The starting design, a 65-residue minibinder, lays its fourth strand along a strand of the target, a short-chain NAD(P)-dependent dehydrogenase from Hyphomicrobiales. The structures here are models, so every binding effect is a prediction rather than a measurement.

Target: MIGTALRGAFMMSRAVAPMMIPARRGLIVNISFWAAQLYEGNAIYGIAKAAADKMAADFAHELRSHNVAAIALYPGLVRTEAVLENAEYFDMSNSESPQFIGHVIAGLWRDPALMLKSGHALIAAALAREYCITDIDGYRPVPLSAADFVRD

Starting binder: MPKYSLSSDKVSIELEGEELMISASNGTVVIQPFASDEEFEKFLENPEENLKKIMEAVLKALEEQ

Structure prediction before any mutation:
């Protein structure tokens, strides 16, 4: 539920903060989605994603003096087991592997300007293009925008 | 090069280079460096035991929800 997901992300940050602060470097990534900003899926899902964005912004504020970044990351359509089992109900032409998301997070970690990105909600496919990262099959996922979710 | 990792149904931890990557099922991923080269070298004296200690601390914190 919303409370459980929000509490879990908060408690994860609490568990790792004692190691990050002395290290004077770290990265926290909340996996969010466009549903945080516009209606997609259902209301509970959108509220949970909005909370993920808010937590990233607030953690970024609290951790900036310790050189620890916190961001919210928007994947596109990720080829999870569930998605693959139901592929006929999705437009798979612009999908992403789970490995792609991990590669983008590694790119963020290597980014010397990471602290300038801290506090923001960032699009995984856009970061990948900035970092010259492709998916496992060489595909370059196209970043989604708000226009991709507008329905007449 | 040896790869050290530990997983549960809620959390996975792996050593990637000189950083820990900690992933939670709630959709949070953390990259955590060590405070110093000295602490990293000390971690490597007993990497499997030290990963277990970190996992126990993370799981305890998550259980206190």
């Amino acid at each position: 539920m919303i409370g459980t997901a929000l509490r879990g992300a908060f408690m994860m940050s609490r568990a790792v903060a004692p190691m990050m602060i002395p290290a004077r470097r770290g990265l926290i990534v909340n996996i969010s989605f466009w549903a945080a900003q516009l209606y997609e899926g259902n209301a509970i899902y959108g509220i949970a994603k909005a909370a993920a964005d808010k937590m990233a912004a607030d953690f970024a504020h609290e951790l900036r003096s310790h050189n620890v970044a916190a961001i919210a990351l928007y994947p596109g359509l990720v080829r999870t087991e569930a998605v693959l089992e139901n592929a006929e109900y999705f437009d798979m032409s612009n999908s992403e592997s789970p490995q792609f998301i991990g590669h983008v997070i590694a790119g963020l970690w290597r980014d010397p300007a990471l602290m300038l990105k801290s506090g923001h909600a960032l699009i995984a496919a856009a970061l990948a293009r900035e970092y010259c990262i492709t998916d496992i099959d060489g595909y370059r996922p196209v970043p989604l925008s708000a226009a991709d979710f507008v329905r007449d | 090069m040896p790869k050290y990792s530990l997983s549960s149904d809620k959390v996975s931890i792996e050593l990637e280079g000189e950083e820990l990557m900690i992933s939670a099922s709630n959709g949070t991923v953390v990259i955590q460096p060590f405070a110093s080269d000295e602490e990293f070298e000390k971690f490597l004296e007993n990497p499997e035991e030290n990963l277990k200690k970190i996992m126990e601390a993370v799981l305890k914190a998550l259980e206190e929800q």

Binder G27, V29 and I31 form backbone hydrogen bonds with target I31, V29 and L27, respectively. On one side, binder side chains meet the target helix carrying M12, V16, M19 and M20. On the other, they reach target I105 and W109. All mutations are in the binder, and each round starts from the running best.

## Round 1: Positions 32, 61 and 64

What do Q32K, A61R and E64K do together? They leave the design far inferior by the score, with no reliable pose. Q32 had hydrogen-bonded to the backbone of target M19 and M20, while the other two only grazed the target. Positive charge may suit this greasy helix poorly, but no single mutation can be blamed.

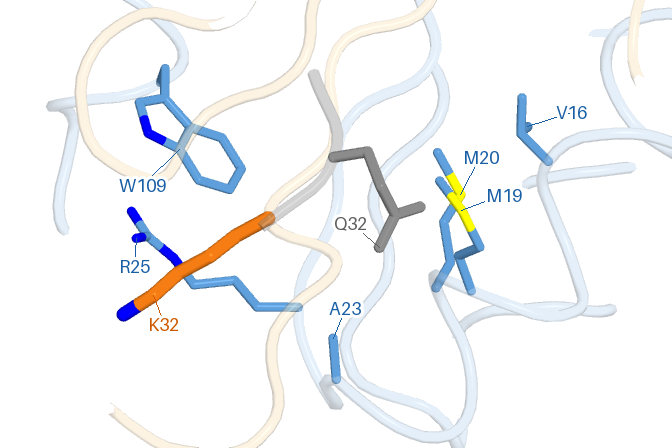
Q32K, overlaid on the earlier pose near target M19 and M20, with the old side chain gray, the new one orange and target residues blue. Only one of the repeated predictions is pictured each time, with dashes for its possible hydrogen bonds; the text goes by what most predictions agree on, which may be fewer bonds.

## Round 2: Positions 20, 31 and 58

How about L20K, I31E and V58S? By the score, this trio is far inferior, and the model cannot place it confidently. Binder I31 had rested against target L27, I105 and W109, an awkward place for a charge. Losing the lightly touching L20 and V58 may also disturb the binder's own core.

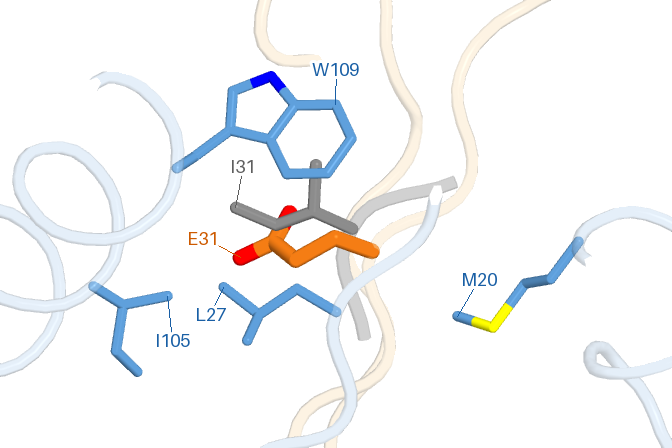
I31E with target L27, I105 and W109.

## Round 3: Position 31

What happens with I31K alone? The variant is inferior by the score. Lysine keeps the backbone bond and the same target neighbors, L27, I105 and W109, so the likely cost is putting a charge in a nonpolar patch.

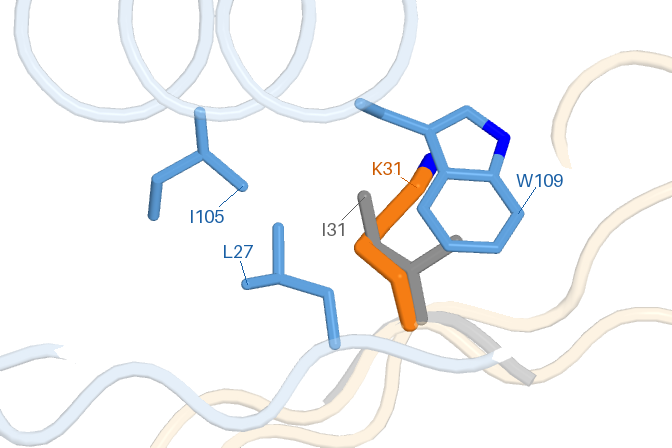
I31K beside target L27, I105 and W109.

## Round 4: Positions 29, 31 and 58

Do V29I, I31A and V58I help? Together they score as inferior. Binder residues 29 and 31 lose their backbone bonds, and I29 moves from target I105 to the M12 and V16 side, suggesting a shifted strand. A31 hardly reaches the target, though I58 gains target V16.

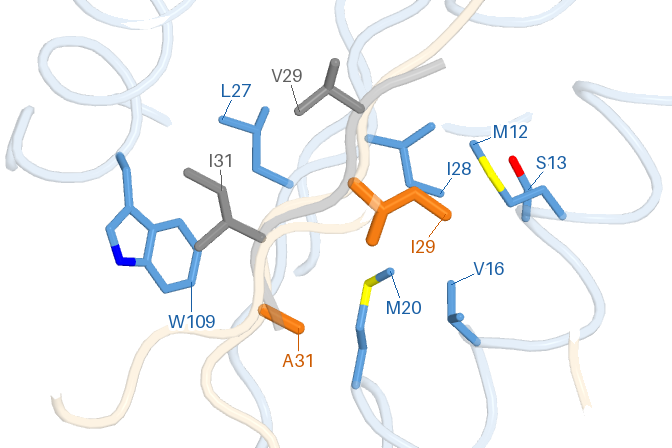
V29I and I31A among target M12, V16, L27 and W109.

## Round 5: Position 24

What does A24I do? It proves far inferior by the score, and no dependable pose emerges. Alanine sat against target M12, where a larger, branched side chain probably crowds the fit.

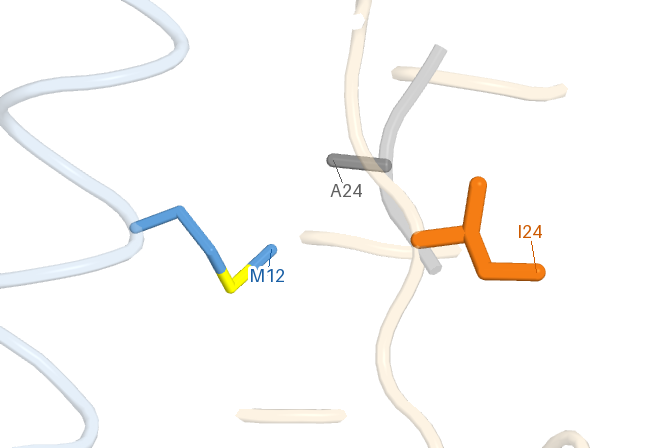
A24I next to target M12.

## Round 6: Position 32

And Q32M? This one is superior by the score and becomes the running best. Methionine gives up glutamine's hydrogen bonds, keeps target M19 and M20, and adds V16. A flexible nonpolar chain seems to suit that hydrophobic surface. Binder P33 also gains target A23, and binder V58 gains target M12.

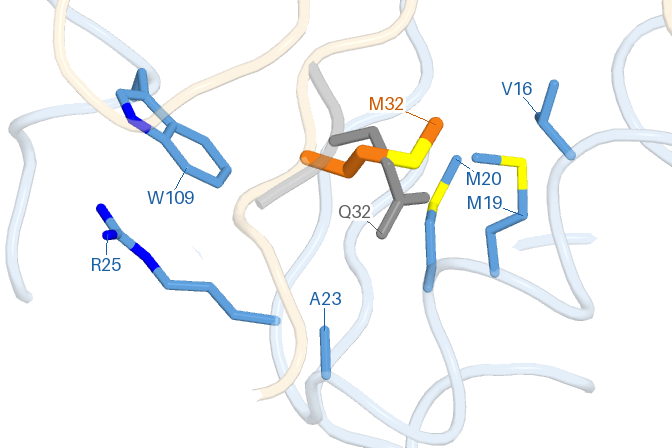
Q32M with target V16, M19 and M20.

## Round 7: Positions 19, 64 and 65

Do E19D, E64R and Q65V change things? The score is about level, so they are not kept. D19 adds a hydrogen bond to target W109, R64 settles on target M11, and V65 on target R7. These extra contacts bring no net predicted gain.

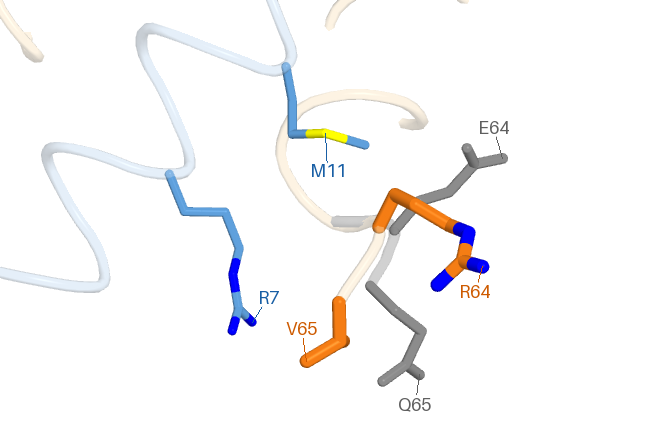
Q65V and E64R near target R7 and M11.

## Round 8: Positions 19 and 33

What follows from E19M with P33W? The pair is far inferior by the score. Both positions still touch target W109, but W33 loses target A23, and binder A35 loses target P22. Tryptophan's bulk may pry this end away, though it is not tested alone.

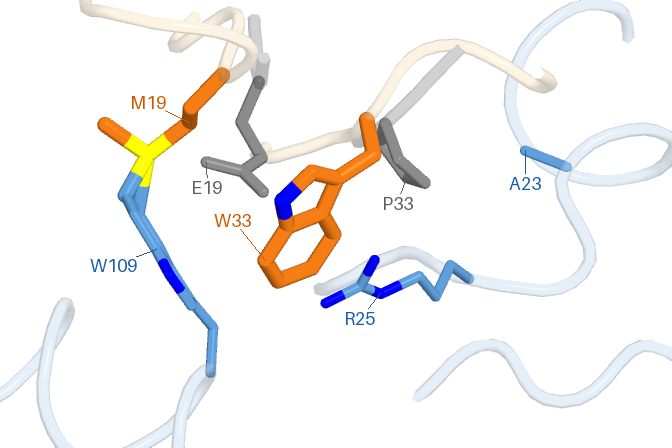
P33W and E19M around target A23, R25 and W109.

## Round 9: Position 26

Does N26S matter? The score hardly moves, and N26 stays. Asparagine lay against target A9, whereas serine only brushes G8 and A9, so this loop contact appears dispensable.

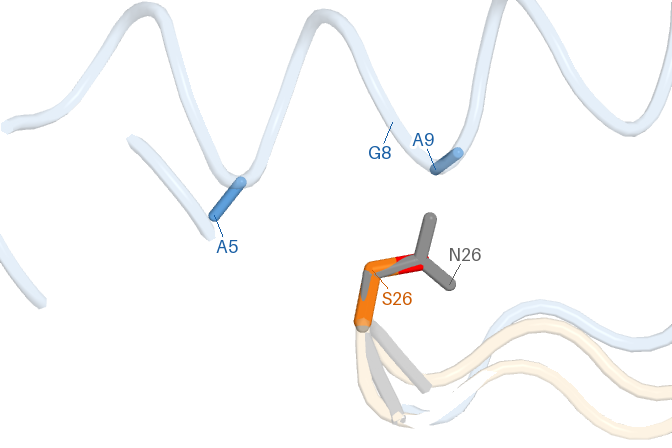
N26S near target G8 and A9.

## Round 10: Positions 28, 30 and 62

How do T28M, V30F and L62K fare? The combination is superior by the score, and all three carry forward. F30 keeps valine's contacts with target M12, V16, M20 and I28 and adds S13, plausibly filling the space between helix and strand. M28 trades target M12 for A9 and N30, while K62 moves from target G8 to M12. Binder E19 gains a hydrogen bond to target W109, and binder I22 shifts from target M12 to V16.

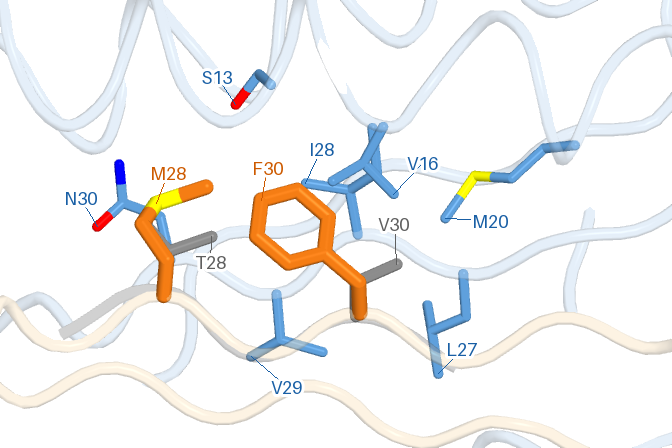
V30F and T28M with target S13, V16, M20, I28 and N30.

## Round 11: Positions 19, 24 and 31

What about E19Q, A24I and I31A? The result is far inferior by the score. Q19 loses a salt bridge to target R25, and A31 loses side-chain contact with target L27. I24 still meets target M12, but round 5 makes it a suspect.

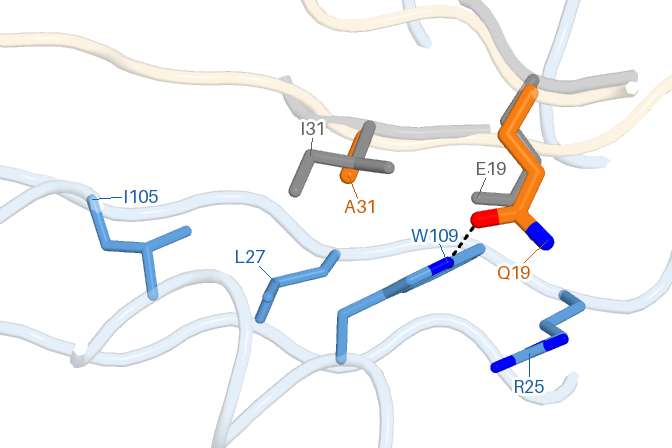
I31A and E19Q beside target R25, L27 and W109.

## Round 12: Positions 19 and 28

Where do E19M and M28R lead? To a design that is inferior by the score. M19 in the binder loses the polar bonds to target R25 and W109. R28 keeps target A9 and N30 but may bury a charge. Either could contribute.

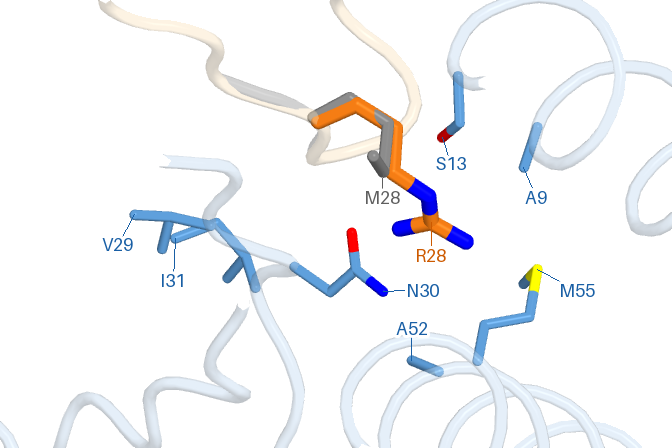
M28R near target A9 and N30.

## Round 13: Position 19

What does E19D do by itself? It roughly ties the running best and is set aside. The shorter acid keeps the hydrogen bond to target W109 but loses the salt bridge to R25, which therefore seems to matter little.

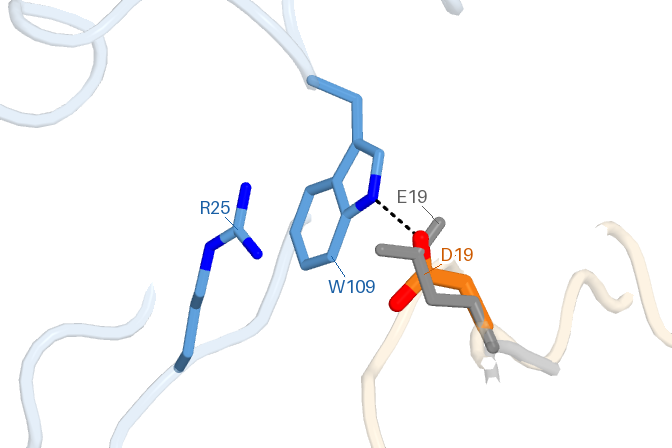
E19D with target R25 and W109.

## Round 14: Position 30

How does F30I compare? Isoleucine is inferior by the score. It loses target S13 and M20, and binder M28 slips off target N30. Binder I22 and M28 pick up other contacts, apparently without making up for the ring. This supports a real role for F30 in round 10.

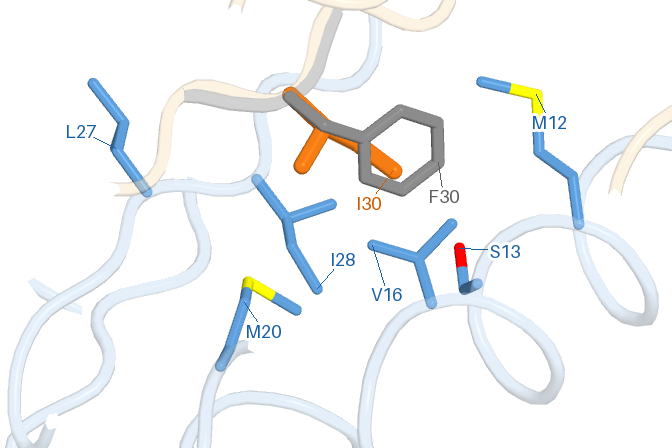
F30I among target M12, S13, V16, M20 and I28.

## Round 15: Positions 19 and 62

Do E19L and K62T make a difference? The score is essentially unchanged, and neither is kept. L19 still lies on target W109 without either polar bond, and T62 still touches target M12, though binder A61 loses target M11. Neither charge seems essential.

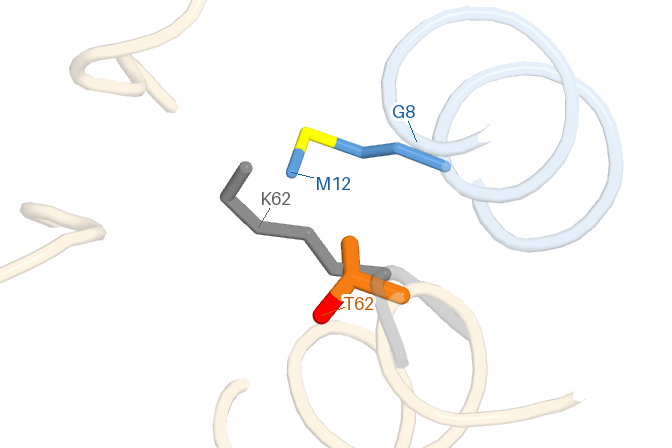
K62T near target G8 and M12.

## Round 16: Positions 57 and 64

What comes of A57M and E64Q? The pair is superior by the score and is kept. M57 rests on target A15, which alanine scarcely reached, while Q64 only skims target R7 and M11. The added nonpolar contact is the likelier cause, but the two are not separated.

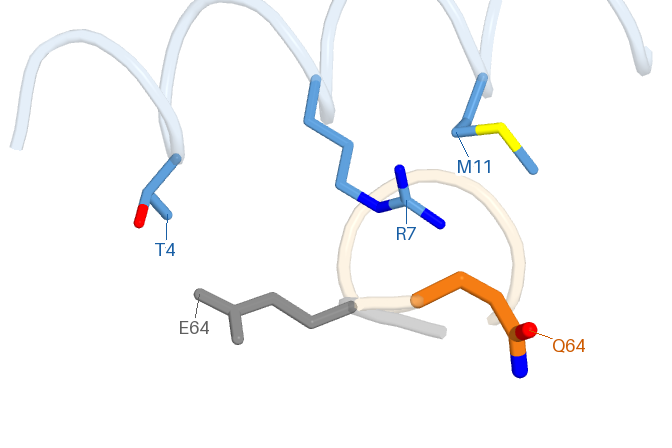
E64Q near target T4, R7 and M11.

## What the target wants

The best design combines T28M, V30F, Q32M, A57M, L62K and E64Q. It is far superior to the start by the score, with a confidently predicted interface.

Final binder: MPKYSLSSDKVSIELEGEELMISASNGMVFIMPFASDEEFEKFLENPEENLKKIMEMVLKAKEQQ

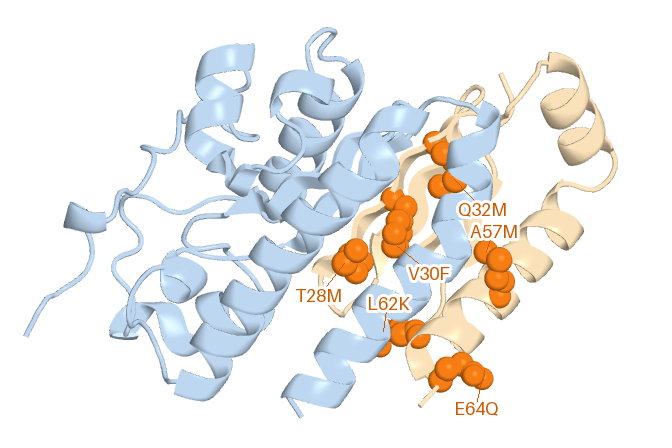
The final complex, with the target pale blue, the binder pale orange and mutated side chains as orange spheres.

The predictions favor a binder strand paired through the backbones of positions 27, 29 and 31, with nonpolar side chains on both faces. Toward the target's helix, they favor phenylalanine at 30 and methionine at 32. Toward target L27, I105 and W109, they favor keeping V29 and I31. Methionines at 28 and 57 and proline at 33 also fit, although their individual effects are untested.

Binder positions 19, 26, 62, 64 and 65 look more forgiving, and extra polar bonds there show no clear predicted benefit. Position 24 does best staying small against target M12. The models argue against charge at 31 and, less certainly, against alanine at 31, charge at 28 or 32, and bulk at 33.